Minibinder design against a fungal serine aminopeptidase S33 domain-containing protein

The starting design is a 65-residue minibinder that lays one of its strands alongside a strand of its target, a serine aminopeptidase S33 domain-containing protein from Agaricomycetidae. Every structure and binding outcome here comes from computation rather than measurement.

Target sequence, possibly one domain of the protein: MLRGIPVIPKLAALEGSRTSPNGTTLPPITTIYYFDQLVDHNNTGLGTFQQRYWMNWEFYQPGGPIILMTPGEGDAEGSDGYLTNKSINGLIAQQQKGATIIIEHRFFGYSNPYDDLTSQSLAVLTIQQAIDDLVYFTTNADLPMPGGDAVKPGQAPWILIGGSYSGALTSWTMVK

Starting binder: DDDDDDYIEADKDRNIIVISFGDISMIFLLTEEQFKRKLKFDLDDDGKEYIFYYDNDDGRVEIKR

Co-folded model of the target and the binder:
């Protein structure tokens, strides 16, 4: 057998490594971020829980759109393809100099308001609370990227993409 | 064709545009200045071309797949 030259291992960071427009090397696309989400949007005294989200700002320049997607009712880990230009989310971000975000649905994966699934705890698992999670995120997130503290609606455009809540979100945003 | 279910709706008071096509819904939360302008997005994805165009006067969207 040939005595092979040692293969220099390709670092996972190099295969997934991305650079922002100003030359910053971004964390791996699989990096998990946490948002302090309200347990109950109708009773803020119940506190917050940590909601997982993933973000790619490789195309982002301040003022660009924030493309927010929930992949639906399920563990969101592994949905990182929706953060890249292999998806419509990432194509919009690339074209419009925006950032992509995947946010996990309440009570799925590790984004749990309570550490149990009793009937009392599941009282806040409603379509309205899930929609309010998205709205609260848009108005309160401080994104870990340059300019990410100035992205509230009115400061930057937001594009919410999804099938499972789009009709309900439309109804709520038209009322609110 | 399949896009006869497509629609666009605009809320001028809240600067919101809703676009529905196929299984995808998009909700645009815009600044007042962006809502006043024509919005156009040209996307090219492996032979699929998505063009989103909004004119404040008629709210029209054109989507190519």
């Amino acid at each position: 057998m040939l005595r092979g030259i040692p293969v220099i291992p390709k670092l996972a960071a190099l295969e997934g490594s991305r650079t922002s427009p100003n030359g910053t090397t971004l964390p791996p696309i699989t990096t998990i971020y946490y948002f302090d989400q309200l347990v109950d949007h109708n009773n803020t005294g119940l506190g917050t829980f940590q909601q997982r989200y993933w973000m790619n700002w490789e195309f982002y320049q301040p003022g660009g759109p924030i493309i927010l997607m929930t992949p639906g009712e399920g563990d969101a880990e592994g949905s990182d393809g929706y953060l890249t230009n292999k998806s419509i989310n990432g194509l919009i971000a690339q074209q419009q100099k925006g950032a992509t975000i995947i946010i996990e649905h309440r009570f799925f994966g590790y984004s749990n308001p309570y550490d149990d699934l009793t009937s009392q705890s599941l009282a806040v698992l409603t379509i309205q609370q899930a929609i309010d999670d998205l709205v609260y995120f848009t108005t309160n997130a401080d994104l870990p990227m340059p300019g990410g503290d100035a992205v509230k609606p009115g400061q930057a455009p937001w594009i919410l993409i999804g099938g499972s809540y789009s009709g309900a979100l439309t109804s709520w945003t038209m009322v609110k | 064709d399949d896009d006869d279910d497509d629609y666009i709706e605009a809320d001028k008071d809240r600067n919101i545009i809703v676009i529905s096509f196929g299984d995808i819904s998009m909700i645009f939360l815009l600044t007042e200045e962006q809502f006043k302008r024509k919005l156009k997005f040209d996307l090219d994805d492996d032979g699929k071309e998505y063009i989103f165009y909004y004119d404040n006067d008629d709210g029209r969207v054109e989507i190519k797949r």

In the binder's third strand, Ser25, Ile27 and Leu29 form backbone hydrogen bonds with target Gly162, Leu160 and Trp158, while Met26 and Phe28 lie against target Ile159. The binder's fourth strand meets a target helix, with Leu43 resting on target Ile88, Leu91 and Ile92. From a loop, binder Arg14 reaches the backbone of target Thr173 and Met174. Each mutant alters the working design, the best binder so far, and is compared with it.

1. Is the Met26Gln/Gln34Leu mutant predicted to bind more strongly than the starting design? Result: No, more weakly. Binder Met26 lies against target Ile159 and Ile161, and Gln34, in the binder's first helix, touches target Pro157. The mutant cannot be placed reliably on the target. A polar amide probably suits the two isoleucines less well than methionine does, although either change could be responsible. Neither is kept.

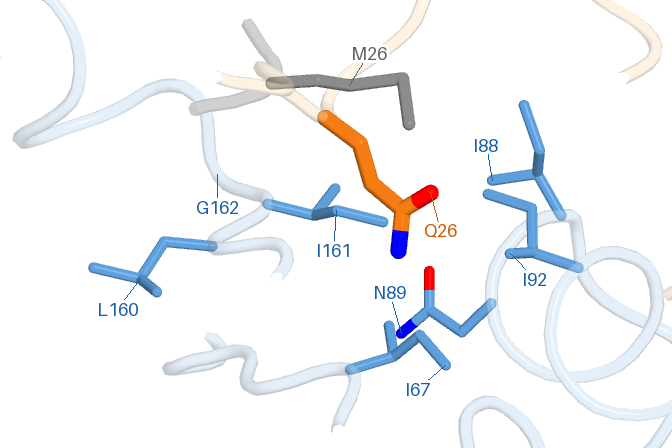
Met26Gln laid onto the earlier design's pose near target Ile88, Ile92 and Ile161, with the old side chain gray, the new one orange and target residues blue. Throughout, dashed lines are the polar contacts of just the one model drawn; the description keeps to bonds found in a majority of the models.

2. Does Met26Phe/Gln34Tyr make this a better or a worse binder? Result: A worse one, by prediction. Aromatic rings replace the flexible side chains that meet target Ile159, Ile161 and Pro157, and no trustworthy binding arrangement emerges. Position 26 stays hydrophobic, so added bulk at one of the two sites is a plausible cause. The starting design stays.

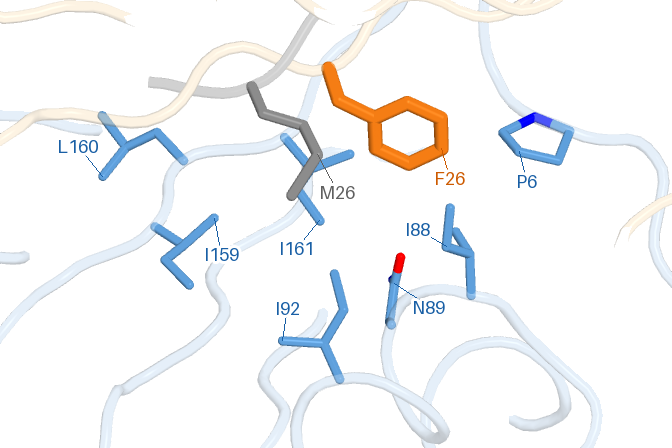
Met26Phe with target Ile88, Ile92, Ile159 and Ile161.

3. Might the Thr31Met/Leu43Ser mutant be expected to bind more poorly? Result: Yes, poorer binding is expected. Binder Thr31 sits in a loop against target Gly154, while Leu43 covers target Ile88, Leu91 and Ile92. The mutant's position is uncertain. Small, polar serine seems a poor cover for that hydrophobic patch, but the longer side chain at 31 may also matter. Both changes are dropped.

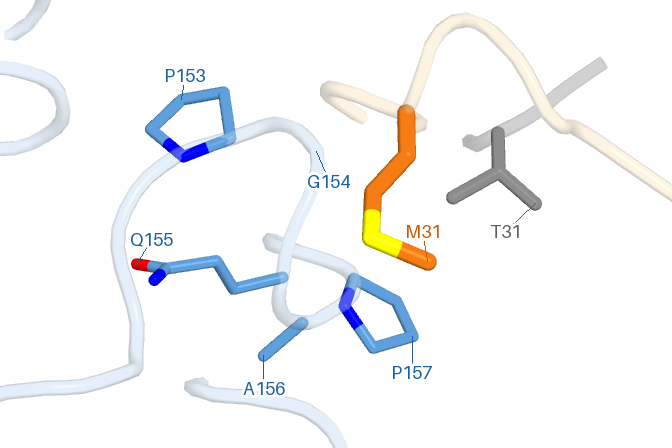
Thr31Met beside the target loop from Pro153 to Pro157.

4. Is Met26Phe/Leu29Met deleterious to predicted binding? Result: No, it is about neutral. Binder Phe26 keeps target Ile161 and trades Ile159 for Ile88. Met29 retains the backbone bond to target Trp158 and the packing against Trp158 and Leu160, and also reaches Pro153. Both strand positions appear to accept another sizeable hydrophobic residue, which casts suspicion on Gln34Tyr in mutant 2. The working design is unchanged.

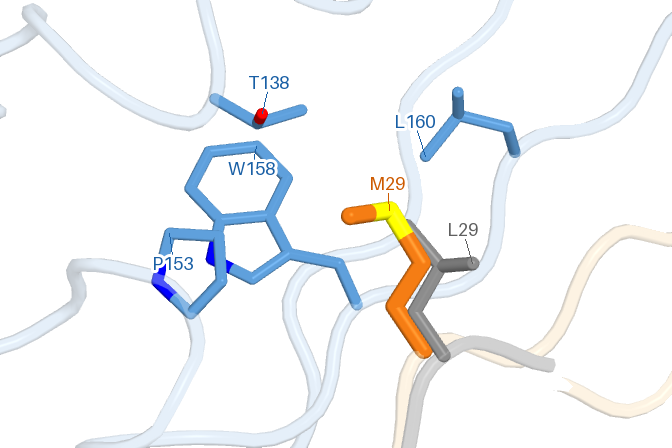
Leu29Met among target Thr138, Pro153, Trp158 and Leu160.

5. Is it correct to say that Glu9Asp/Val18Ala outperforms the working design? Result: No; predicted binding is on par. In the binder's first strand, Asp9 settles against target Met174, which Glu9 only grazes. In the second, Ala18 exchanges valine's faint contact with target Thr170 for an equally faint one with Met174. Elsewhere, binder Met26 loses target Ile159. These small shifts may offset one another, and the changes are not adopted.

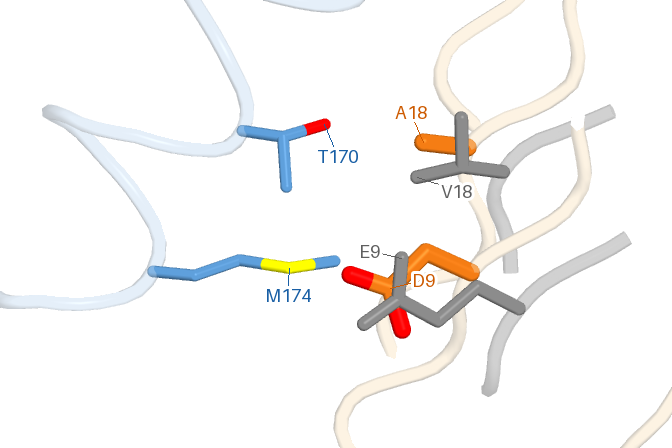
Glu9Asp/Val18Ala with target Thr170 and Met174.

6. Is the Arg14Lys/Leu43Met mutant a stronger binder than the working design? Result: No, it is predicted to be equivalent. Binder Lys14 gives up arginine's hydrogen bonds to target Thr173 and Met174 and finds no lasting partner. Met43 covers the same helix residues as leucine, consistent with a need for hydrophobic bulk there. The arginine's bonds thus seem dispensable, unless methionine compensates for them. Neither change is carried forward.

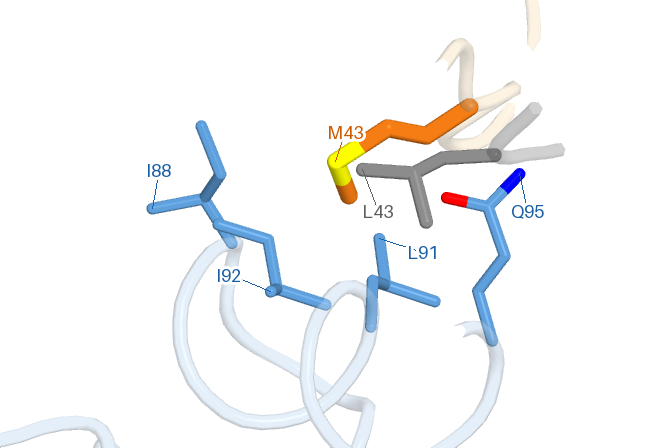
Leu43Met with target Ile88, Leu91, Ile92 and Gln95.

7. Does Asp42Ile/Asp44His turn this into a better or a worse binder? Result: A better binder is predicted. In the binder's fourth strand, Asp42 has a backbone hydrogen bond to target Gln95, whereas Ile42 only brushes that residue. His44 skims target Leu91, as Asp44 does, and also Gln95. These contacts do not explain the gain. Removing two negative charges from an aspartate-rich stretch might ease repulsion or favor the strand's shape. This mutant becomes the working design.

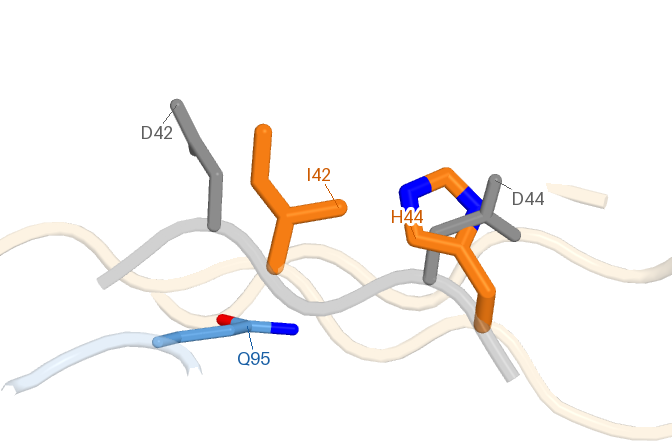
Asp42Ile/Asp44His near target Gln95.

8. Might Arg14Ala/Leu29Asp be expected to weaken binding? Result: Yes, far poorer binding is expected. In the working design, Arg14 bonds to the backbone of target Val175, and Leu29 nestles against target Thr138, Trp158 and Leu160. The mutant has no dependable placement. Burying a carboxylate among largely nonpolar neighbors is probably costly, though the loss of arginine cannot be separated from it. Both changes are discarded.

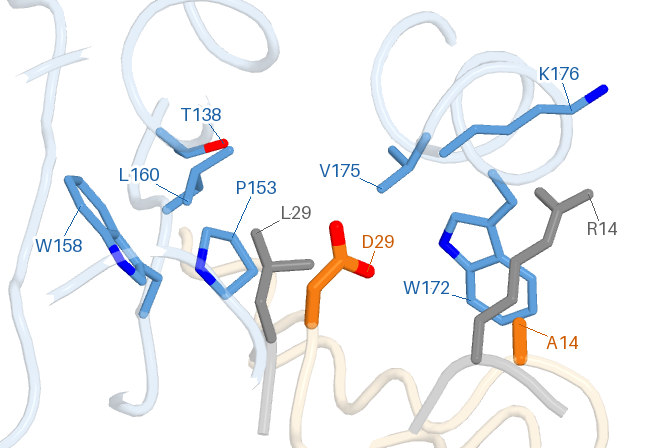
Arg14Ala/Leu29Asp laid onto the earlier design's pose, with target Trp158, Leu160, Val175 and Lys176.

9. Is Arg14Ile/Ile42Asn deleterious to binding? Result: Yes, severely so in the prediction. Isoleucine at binder position 14 cannot make arginine's side-chain bond to target Val175, and Asn42 replaces a residue that scarcely meets target Gln95. The complex is too uncertain to show new contacts. Since lysine is tolerated in mutant 6, the loop may prefer a long, positive side chain; alternatively, asparagine may support the fourth strand less well. The working design stands.

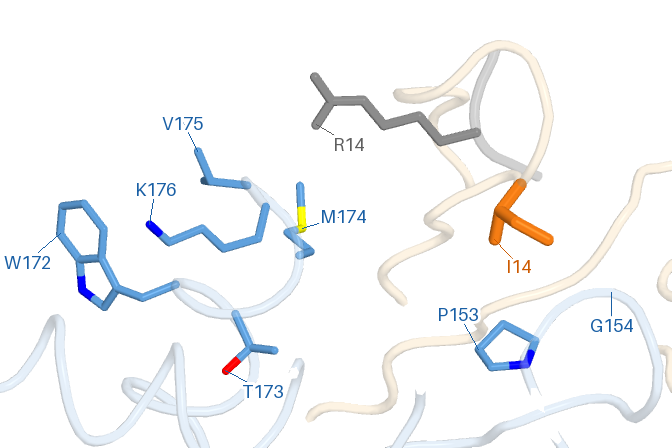
Arg14Ile with target Trp172, Thr173, Met174, Val175 and Lys176.

10. Is it correct to say that Leu29Ile/Thr31Pro outperforms the working design? Result: Yes, it does in predicted binding. Binder Ile29 preserves the backbone bond to target Trp158 and the packing against Leu160, while giving up leucine's packing against Thr138 and Trp158. Pro31 keeps threonine's contacts with target Gly154 and Ala156 and adds Pro157. Proline may stiffen the binder loop in a shape that fits the target loop, but neither change is tested alone. Both are carried forward.

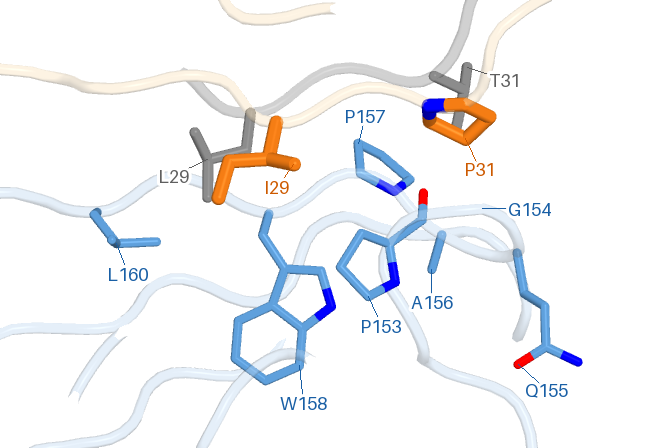
Leu29Ile/Thr31Pro with target Gly154, Ala156, Pro157, Trp158 and Leu160.

11. Is the Asp11Glu/Ile29Val mutant a stronger binder than the working design? Result: No, it is predicted to be much weaker. Asp11, in the binder's first strand, rests against target Trp172, and Ile29 against target Leu160. No convincing fit is found for the mutant. Valine may be too short to fill the space by Leu160, or glutamate too long to sit beside Trp172. Neither change is kept.

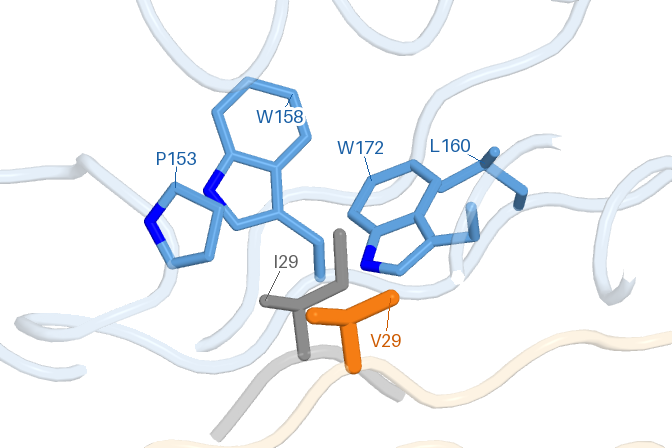
Ile29Val with target Pro153, Trp158, Leu160 and Trp172.

12. Does Ile24Leu/Ser25Thr give a better or a worse binder? Result: A better one, as computed. In the third strand, binder Leu24 keeps target Ile88 but loses target Leu2. Thr25 leans on target Ser166, and serine's backbone bond to target Gly162 is not seen in this model. Binder Arg14 also moves off target Lys176 to touch Thr173 and bond to its backbone. The benefit may come from this wider resettling. Both changes enter the working design.

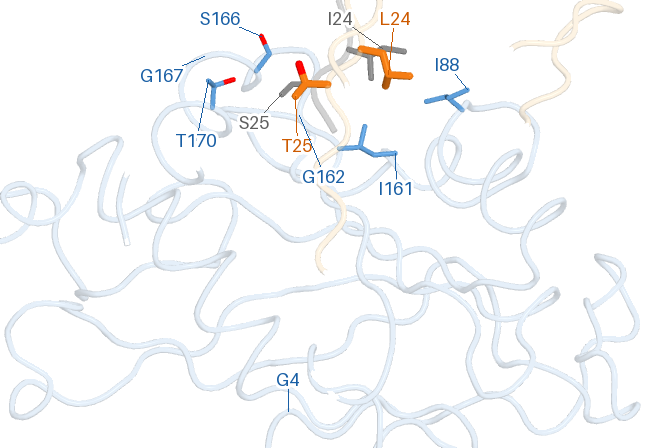
Ile24Leu/Ser25Thr with target Ile88, Ile161, Gly162 and Ser166.

13. Might the Leu24Met/Pro31Glu mutant be expected to bind more poorly? Result: Yes, it is expected to be far poorer. Binder Leu24 contacts target Ile88, and Pro31 fits against target Gly154, Ala156 and Pro157; where their replacements sit is unclear. Glutamate brings charge and flexibility to a mostly nonpolar loop contact, making it a likely cause, though methionine may contribute. The mutant is set aside.

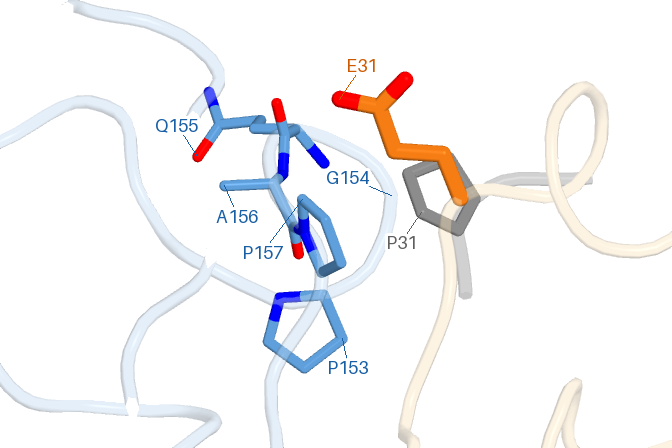
Pro31Glu beside target Gly154, Ala156 and Pro157.

14. Is Phe28Val/Ile29Leu deleterious to predicted binding? Result: Yes, strongly. Binder Val28 still touches target Ile159, and Leu29 keeps the backbone bond to target Trp158 and the contact with Leu160, packing against Trp158 in place of Pro153. Binder His44 loses a backbone bond that the working design now makes to target Gln95. Because leucine serves at 29 in earlier designs, losing the large ring at 28 is the likelier cause, though it is not isolated. Both changes are dropped.

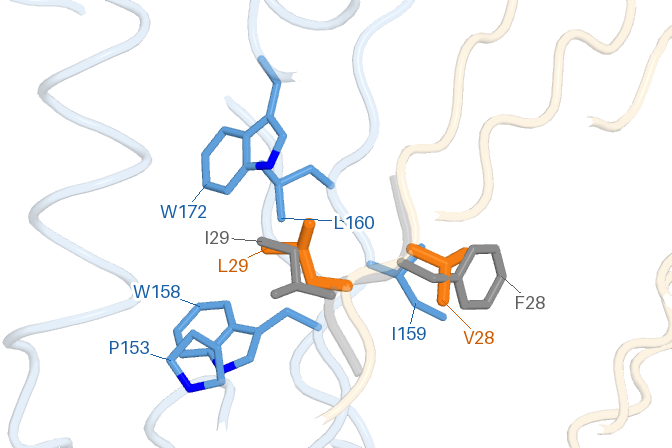
Phe28Val/Ile29Leu with target Pro153, Trp158, Ile159 and Leu160.

15. Is it correct to say that Glu9Leu/Asp58Gly outperforms the working design? Result: Yes, it is predicted to bind better. Binder Glu9 has no stable contact, whereas Leu9 lies against target Met174, a natural hydrophobic partner. Loop position 58 has no steady contact before or after. Binder Tyr7 gains a hydrogen bond to target Thr170, and Leu24 and Phe41 reach target Ile161 and Ile159 respectively, while Arg14 loses its bond to target Val175. Leucine offers the more direct explanation, but both changes remove negative charge. Both are kept.

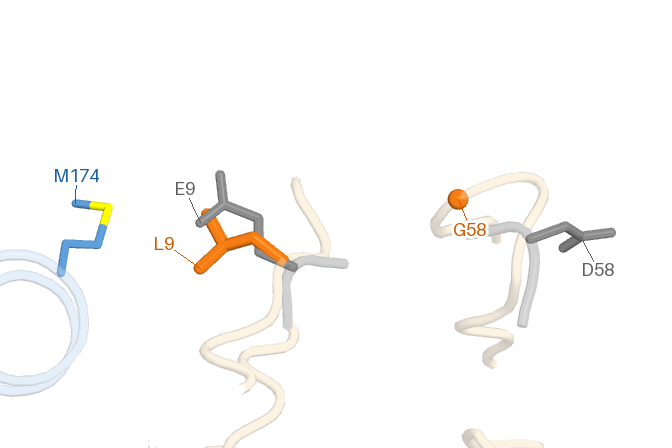
Glu9Leu/Asp58Gly with target Met174.

Mutant 15 is the best design overall, with far better predicted binding than the start and a confidently modelled interface. It carries Glu9Leu/Ile24Leu/Ser25Thr/Leu29Ile/Thr31Pro/Asp42Ile/Asp44His/Asp58Gly.

Final binder: DDDDDDYILADKDRNIIVISFGDLTMIFILPEEQFKRKLKFILHDDGKEYIFYYDNDGGRVEIKR

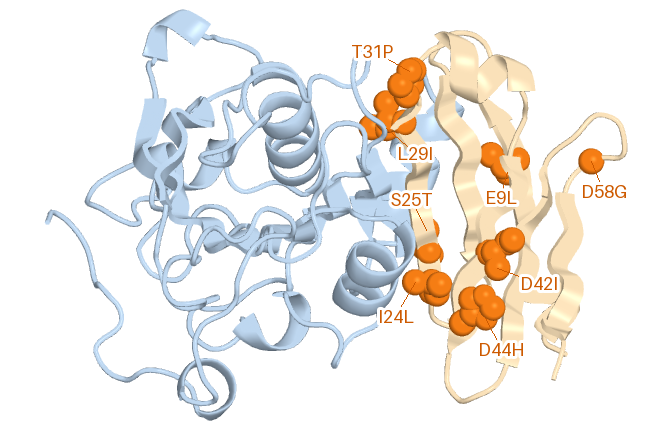
The final complex, with the target pale blue, the binder pale orange and side chains that differ from the start as orange spheres.

The predictions favor a binder strand whose backbone pairs with target Gly162, Leu160 and Trp158 through positions 25, 27 and 29. Along it they favor hydrophobic side chains: leucine at 24, methionine or phenylalanine at 26, isoleucine at 27, phenylalanine at 28, and isoleucine, leucine or methionine at 29. Binder Thr25 adds a hydrogen bond to target Ser166, and Pro31 fits the target loop.

On one flank, the favored design sets hydrophobic Phe41 and Leu43 against target Ile92, with backbone bonds from positions 42 and 44 to target Gln96 and Gln95. On the other, binder Tyr7, Leu9, Ile16 and Val18 cover the target helix from Thr170 to Met174, while Arg14 bonds to its backbone. Fewer acidic residues around the interface also appear helpful. Since all changes come in pairs, the things to avoid are inferences: polar or charged residues at 26, 29 and 43, small side chains at 28 and 29, glutamate at 31, nonpolar residues at 14, and leucine or tyrosine at 34.